Designing a minibinder against a Paenibacillus nitroreductase family protein

The target is a nitroreductase family protein from an unclassified Paenibacillus, and the sequence shown may be just one domain of it.

Target sequence: MDQYKSVVSNVIRERRTIRSYKSEPLSSDRIEALLAAAAVSCEKEFGELPCRFLLATSEEGKRKAGEAVMSIYTEQKLYKWVPNKVSQFMISRIVKIPALLAVITRRDVDVQQRERNEAAVSSLLHTFSLLAWEQRIGMVWGTDEMLQHPSLKKGLGLQEEEQLHCLCYVGAYDKVPKAKPRIAANQKFTLLTERDELTNDNDPVYDTRLATDSRLYGAACSARADYGDFR

The site is built from helices, loops and a few strand residues. It mixes nonpolar and aromatic side chains with charged ones, many of them basic. Facing it is a helical minibinder of 83 residues.

Starting binder: VDISAFIDFLERLGDDDEDDEDGEFFEMMREALRKAAAAAGSGGSPEEGKKVFKMLLSLLRFYLENFFDDDDDDLYDFLERLL

The two are predicted to dock like this:
């Protein structure tokens, strides 16, 4: 089987952030199953996952989450500039999202453990997004600094040592946004080669741009296709 | 902060987008900006005015990041200039 036509390759290539969702409901059981599947893979790499989830799929649950989000803006002294009409509009938009998933971590005092925990949660969420996309479920992750606001933590019932890693909006989609141009990956990597390929210039001041800018594919180094493009 | 540029920016977003709910949000934001500008112009505190505009920009950024499907790279560059 051609690996470029596999389900995995297609999902990786095609997955996009989705912010417009179909109105169809998304069951909590389905989201839990996708998270469980993602957790299996990530637990092999990182051990027990250092996070918990709050999931809102009912209108009542989503309204509660939306009120918590909007409390960031309505509990400030400046609330007269965010009229109740704006707050209710925002809550109504949030309620229309099929599912809201809050990803919650505990603050660890050890810097290395915090970095491991961050990597584990990011890996879990990325895997979750790929599994969801395979089922035509899209999402967006909100990581804005306002998500750390005390009013939101209180509204979601987070404990003092807990923090909101992100707030995911999840739902089925019809339309996929156009991909934006990016720098190709082969422009960002360097092939390390044997010293002999660099030794024609033992002069200390000589340019030692090993395979980074070296000629690729002179007369057929196929194992070094990305290598032969250098001059 | 250039309030007129901000209001014109919101109008362009609404005109370029076919989602009626986005347009409704942008109109409510324009209305809030005009009210904040009017209050600042009639002797309000410059510091309070700056805080109000920062809060409205924060709300706009939240909306755009979570609900608005736009592939224009200039969007966030413009928002940063308003800060």
């Amino acid at each position: 089987m051609d690996q470029y036509k596999s389900v995995v390759s297609n999902v990786i290539r095609e997955r996009r952030t989705i912010r417009s969702y179909k109105s169809e409901p998304l069951s909590s059981d389905r989201i839990e199953a996708l998270l469980a599947a993602a957790a299996v893979s990530c637990e092999k790499e990182f051990g027990e996952l250092p996070c918990r989830f709050l999931l809102a799929t009912s209108e009542e649950g989503k309204r509660k989450a939306g009120e918590a989000v909007m409390s960031i803006y309505t509990e400030q002294k400046l609330y007269k500039w965010v009229p109740n009409k704006v707050s209710q509009f925002m809550i109504s938009r949030i309620v229309k999202i099929p599912a809201l998933l809050a990803v919650i971590t505990r603050r660890d005092v050890d810097v290395q453990q915090r970095e491991r925990n961050e990597a584990a949660v990011s890996s879990l969420l990325h895997t979750f997004s790929l599994l969801a996309w395979e089922q035509r479920i899209g999402m967006v992750w909100g990581t804005d600094e306002m998500l750390q606001h005390p009013s939101l933590k209180k509204g979601l019932g987070l404990q003092e040592e807990e923090q909101l890693h992100c707030l995911c909006y999840v739902g089925a989609y019809d339309k996929v946004p156009k991909a934006k141009p990016r720098i190709a990956a082969n422009q960002k990597f360097t092939l390390l080669t044997e010293r002999d390929e660099l030794t024609n210039d033992n002069d200390p001041v000589y340019d030692t741009r090993l395979a980074t800018d070296s000629r690729l594919y002179g007369a057929a180094c196929s194992a070094r296709a990305d290598y032969g493009d250098f001059r | 902060v250039d309030i007129s540029a901000f209001i014109d920016f919101l109008e362009r977003l609404g005109d370029d987008d076919e989602d009626d709910e986005d347009g409704e949000f942008f109109e409510m934001m324009r209305e809030a900006l005009r009210k904040a500008a009017a209050a600042a112009g009639s002797g309000g505190s410059p510091e309070e005015g700056k805080k109000v505009f920062k809060m409205l920009l924060s709300l706009l950024r939240f909306y755009l990041e979570n609900f608005f499907d736009d592939d224009d790279d200039d969007l966030y560059d413009f928002l940063e200039r308003l800060l």

All structures and binding outcomes here come from computer prediction, and none is measured. Every swap is in the binder, and each mutant is built on, and compared with, the best design so far, called the current lead.

What does E21L/N66L/D71G do to the starting design? E21, in helix 2, forms salt bridges with the target's R93 and K96. N66, in helix 3, rests against target Y169, and the backbone of loop residue D71 hydrogen-bonds to target K180.

Prediction: The mutant is predicted to be neutral, so the starting design remains the lead. L21 lies against target F89 and R93, L66 still meets Y169, and G71 hardly reaches K180. New nonpolar contact may offset the lost polar bonds, but the swaps cannot be judged separately.

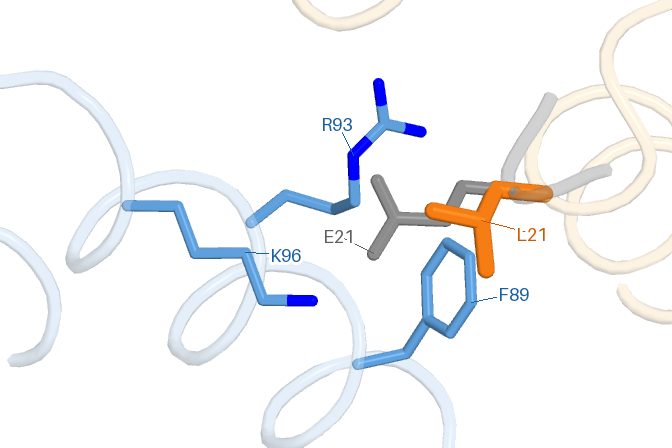
E21L near target F89, R93 and K96, with the old side chain gray, the new one orange and target residues blue. Only one of the repeated predictions is pictured each time, with dashes for its possible hydrogen bonds; the text follows the consensus of the predictions, so the two can differ.

How does A39E fare, where a small helix 2 alanine touches the target's W81?

Prediction: No real change in binding is predicted, and the swap is dropped. E39 also touches W81, and its charge gains no partner.

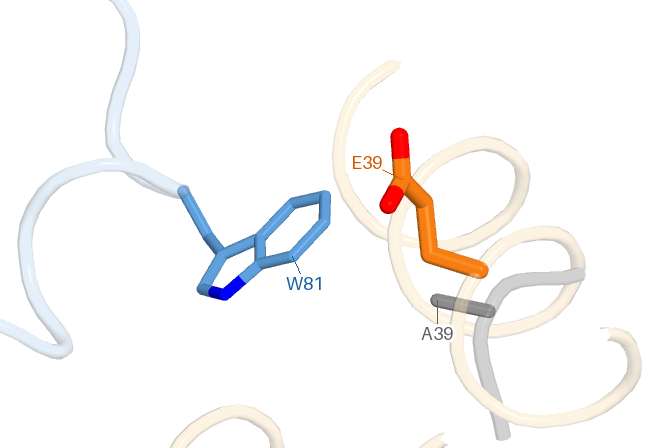
A39E beside target W81.

What about E48I/V52R/D71Y? Loop residue E48 touches target L78, V52 in helix 3 contacts target L78 and W81, and D71 has its backbone bond to target K180.

Prediction: This mutant is predicted to bind better and becomes the current lead. I48 has no lasting target contact, R52 lies against W81, and Y71 against target R19. Binder L56 now reaches W81 while K35 and A39 leave it, and binder E31 gains a salt bridge with target K85. Arginine and aromatic rings often pair well, which may help at both 52 and 71, though no single swap can take the credit.

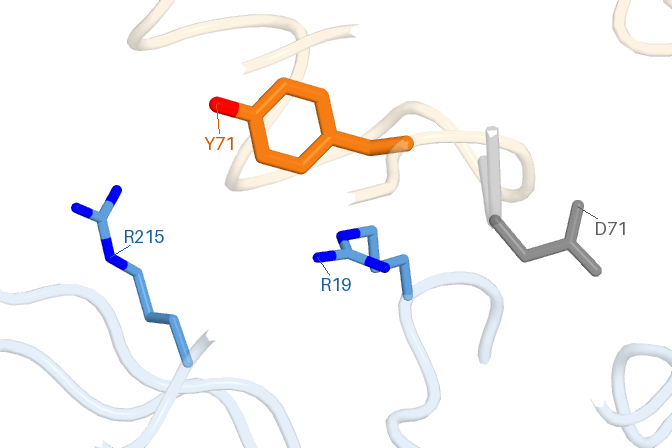
D71Y near target R19 and R215, with the old binder laid onto the new pose.

Does a larger ring matter in F62W? F62, in helix 3, sits against the target's V69 and M90.

Prediction: The swap is predicted to be neutral and is not kept. W62 retains both contacts and adds target I94. This nonpolar patch apparently has room for either ring without rewarding the larger.

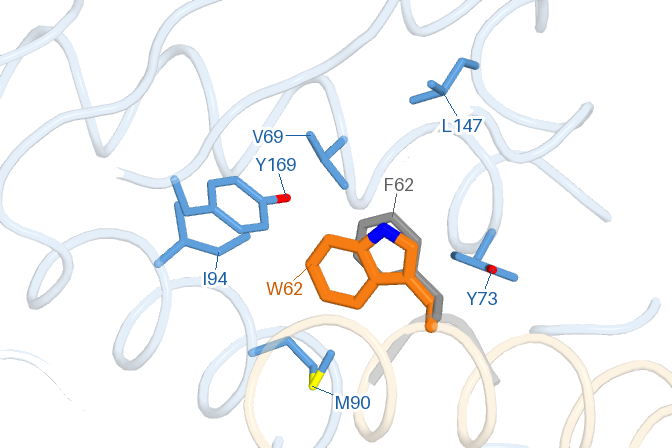
F62W among target V69, Y73, M90, I94, L147 and Y169.

What follows from R12E, a charge reversal at a helix 1 residue with no stable target contact?

Prediction: Predicted binding is about the same, and R12 stays. E12 is equally uninvolved, which probably explains the result, although binder M55 loses touch with target Y73.

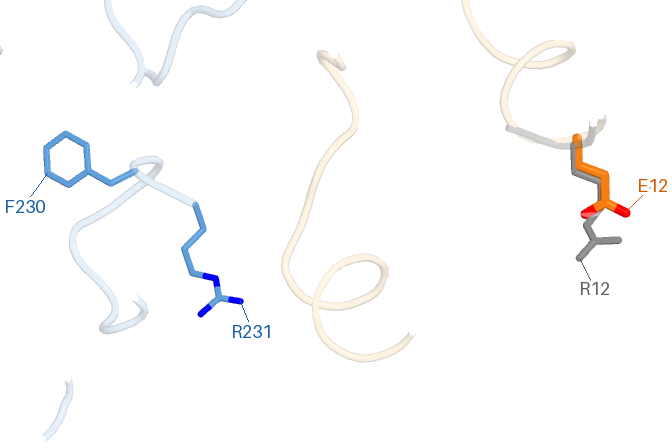
R12E, with target F230 and R231.

And F25Q? F25, in helix 2, nestles against the target's F89 and M90.

Prediction: The mutant is predicted to bind worse and is set aside. Q25 keeps F89 but loses M90, and the pose shifts. Binder D19 and E21 lose their salt bridges to target R93, while binder F26 and M29 come to touch target F89 and V86. A polar amide is probably a poor substitute for a ring that seats the helix on this greasy surface.

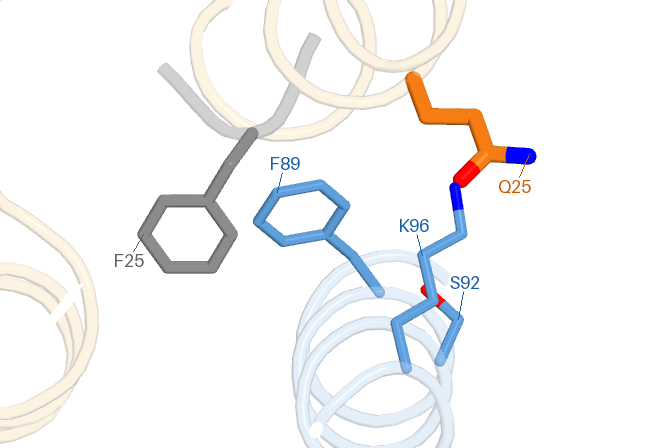
F25Q near target F89, S92 and K96, with the old binder laid onto the new pose.

How does N66I compare? In the current lead, N66 both touches and hydrogen-bonds to the target's Y169.

Prediction: The swap is predicted to be beneficial, and this mutant takes over as the current lead. I66 gives up the hydrogen bond but stays against Y169, suggesting that nonpolar surface suits this spot better than an amide. Leucine here was part of a neutral mutant, but its companion swaps may have masked any effect.

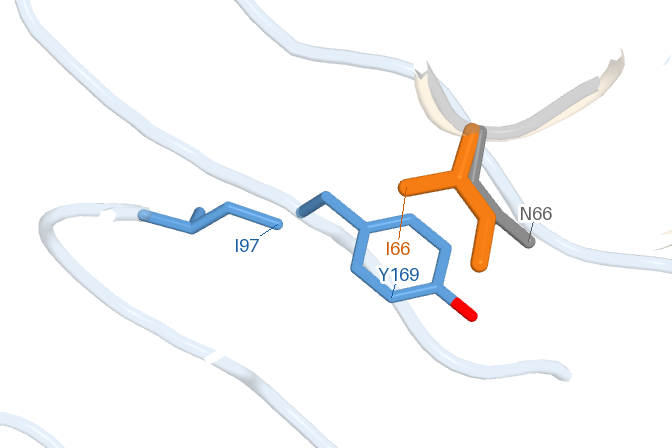
N66I beside target I97 and Y169.

What happens with D19Q/F68D/D74A? Binder D19, in a loop, forms a salt bridge with target R93. F68, in the loop after helix 3, only grazes target R19, and D74 in helix 4 has no persistent target contact.

Prediction: The combination is predicted to be deleterious and is discarded. Q19 merely brushes target S20 and R93, D68 still grazes R19, and A74 stays clear. Binder D69 loses its hydrogen bond to S20, and binder D72 its salt bridge to target K180. The missing R93 bridge or a disturbed loop could each be responsible.

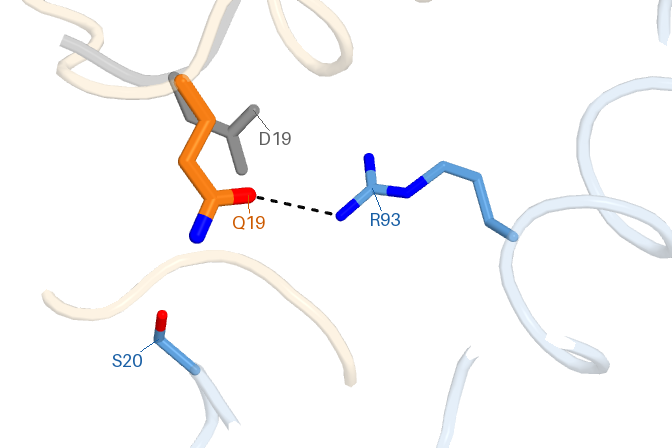
D19Q near target S20 and R93.

What does Y71E do, given that Y71 now makes only glancing contact with the target's R19 and K180?

Prediction: This mutant is predicted to bind worse, so Y71 stays. E71 only skims target K178 and K180. Binder D73 replaces D72 as the partner of K180, and the bond from binder D69 to target S20 and the contact of binder M55 with target Y73 both go. Another negative charge may unsettle this already acidic loop, even with lysines nearby.

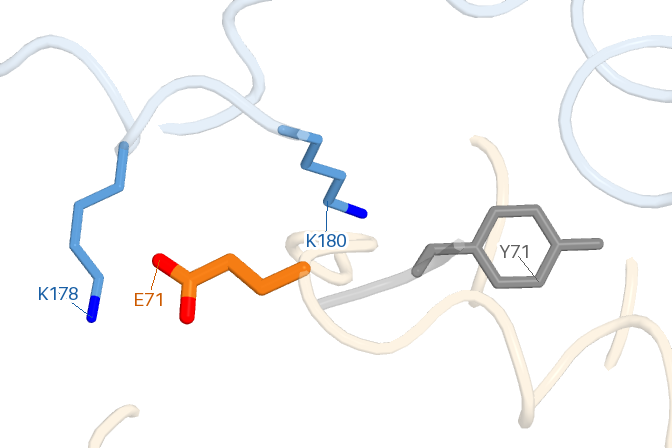
Y71E near target K178 and K180, with the old binder laid onto the new pose.

What is the effect of E65A? E65, in helix 3, touches target G142 and hydrogen-bonds to target T143 and the backbone of D144, while sitting close to the like charge of D144. Its own backbone bonds to target R19.

Prediction: The swap is predicted to be neutral and is not adopted. A65 keeps just the backbone bond, and binder R61 loses its salt bridge to D144. Relief of charge repulsion may balance the lost bonds.

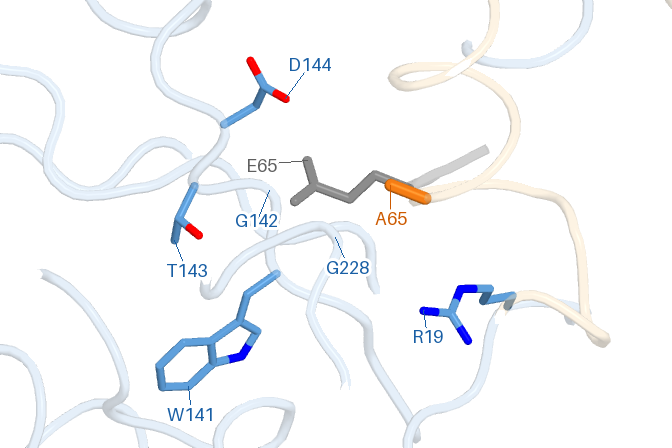
E65A near target R19, W141, G142, T143 and D144.

Does the extra length in D73E matter? Binder D73, in helix 4, has no consistent target contact in the current lead.

Prediction: Binding is predicted to be essentially unchanged, and the lead stands. E73 reaches target R224 and forms a salt bridge, but such a peripheral pair may earn little in competition with water.

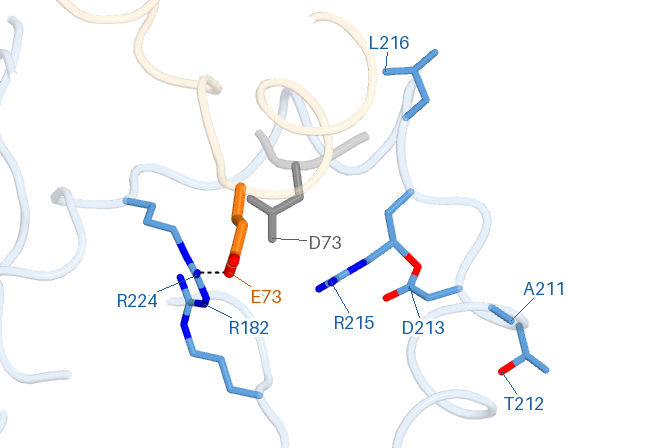
D73E near target R182, R215 and R224.

What of L59I, which moves a side-chain branch in helix 3 where L59 leans on the target's Y73?

Prediction: The predicted effect is neutral, so L59 remains. I59 keeps Y73 and adds target Y79. These aromatic neighbors seem to accept either shape.

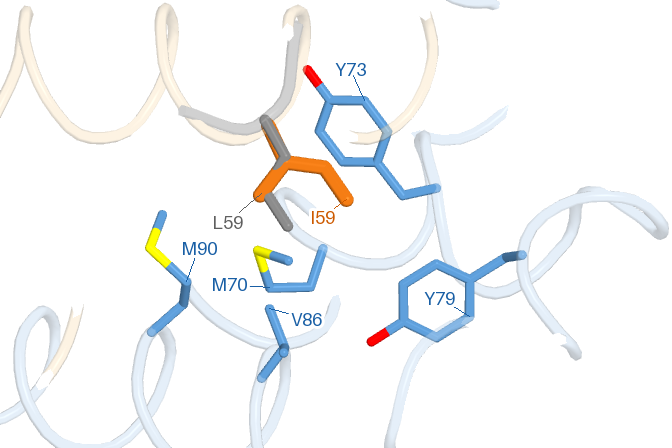
L59I among target M70, Y73, Y79, V86 and M90.

How does M28L do? M28, in helix 2, lies across the target's K85, V86 and F89.

Prediction: It is predicted to bind about as well as the current lead and is not carried forward. L28 holds K85 and F89 but loses V86, and binder M55 slips off target Y73. The remaining nonpolar contact is probably sufficient.

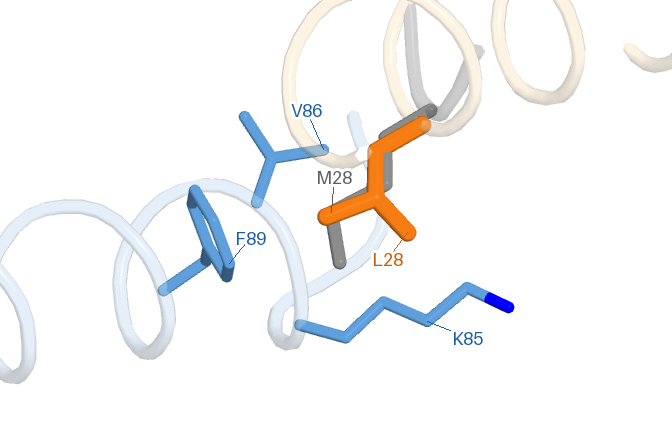
M28L against target K85, V86 and F89.

What comes of L33D/R61V/E65K? L33, in helix 2, just brushes target W81. R61, in helix 3, forms salt bridges with target D144 and E145, and E65 has its hydrogen bonds around target T143.

Prediction: This mutant is predicted to bind worse and is dropped. D33 and V61 make no lasting target contact, and K65 keeps only the backbone bond to target R19. Binder D22 also loses its bridge to target R93. Since E65A is tolerated, suspicion falls on losing both R61 bridges or on an aspartate disturbing the binder's core, though the lysine could contribute too.

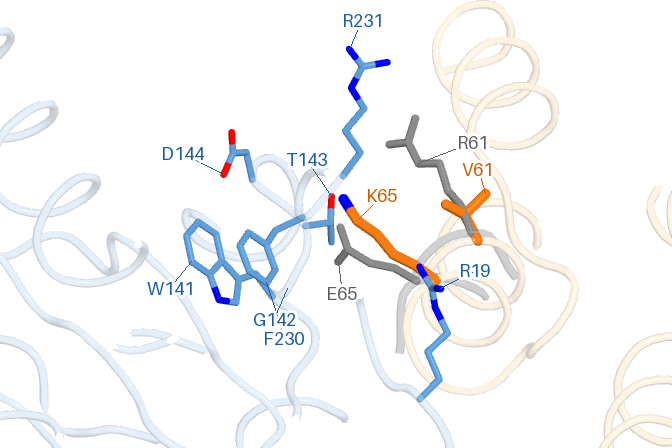
E65K/R61V near target R19, G142, T143 and D144.

And L64Q/F68T/D77V? L64 in helix 3 and F68 in the following loop only graze the target's R19, while D77 in helix 4 has no regular target contact.

Prediction: The mutant is predicted to bind far worse and is not kept. Q64 and T68 still graze R19, and V77 stays clear. Binder D69 trades its bond to target S20 for a salt bridge with R19, and binder D72 loses target K180. These contacts hardly explain so large a drop. Perhaps L64 and F68 support the binder's own fold and hold the loop in place.

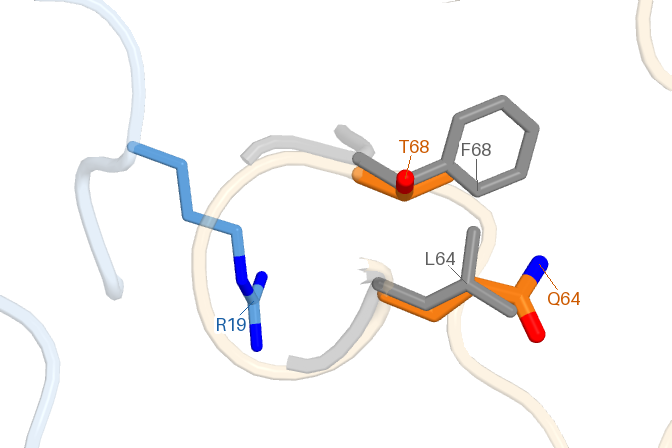
F68T/L64Q near target R19.

What does D69S do, where the binder's loop aspartate hydrogen-bonds to target S20?

Prediction: The swap is predicted to be neutral, and the lead is unchanged. S69 only lightly touches target R19 and S20. The lost bond is therefore unlikely to explain, by itself, the earlier mutants that lacked it.

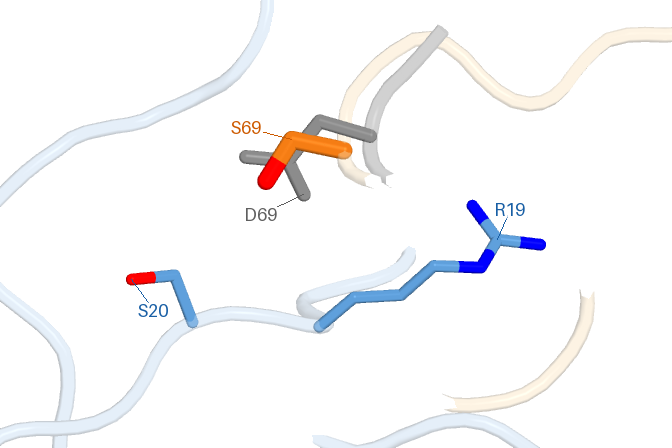
D69S beside target R19 and S20.

The best design overall carries E48I/V52R/N66I/D71Y. It is predicted to bind far better than the starting design, with a confidently modelled interface.

Final binder: VDISAFIDFLERLGDDDEDDEDGEFFEMMREALRKAAAAAGSGGSPEIGKKRFKMLLSLLRFYLEIFFDDYDDDLYDFLERLL

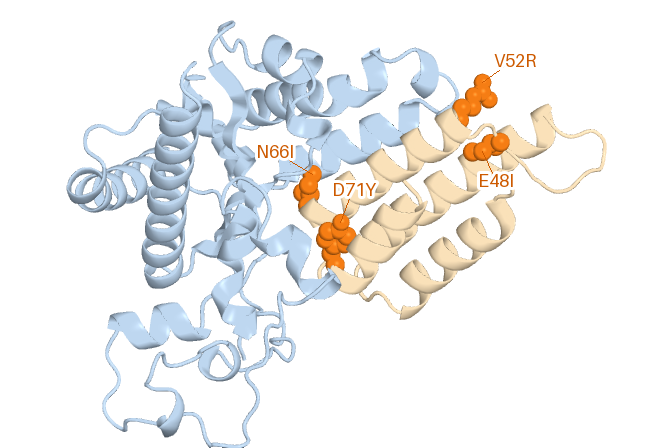
The final complex, with the target pale blue, the binder pale orange and side chains that differ from the start as orange spheres.

What, then, does this target want? The predictions favor a nonpolar center supplied by binder helices 2 and 3: phenylalanine at 25 against target F89 and M90, either aromatic tested at 62 against V69 and M90, and isoleucine at 66 against Y169. Binder positions 28 and 59 accept similar aliphatic side chains. R52 against target W81 belongs to a favored combination, though its own share is unknown.

Around that center, the best model pairs binder acids at 19, 21 and 22 with target R93, E31 with target K85, D72 with target K180, and R61 with target D144 and E145. These pairs are not shown to be individually essential, and the side-chain hydrogen bonds at binder 65 and 69 appear dispensable.

The predictions argue against glutamine at 25 and against replacing Y71 with glutamate. They also suggest caution about making binder L33, L64 or F68 polar, although those swaps appear only in combinations. An added contact alone, whether a larger ring or a peripheral salt bridge, need not improve predicted binding.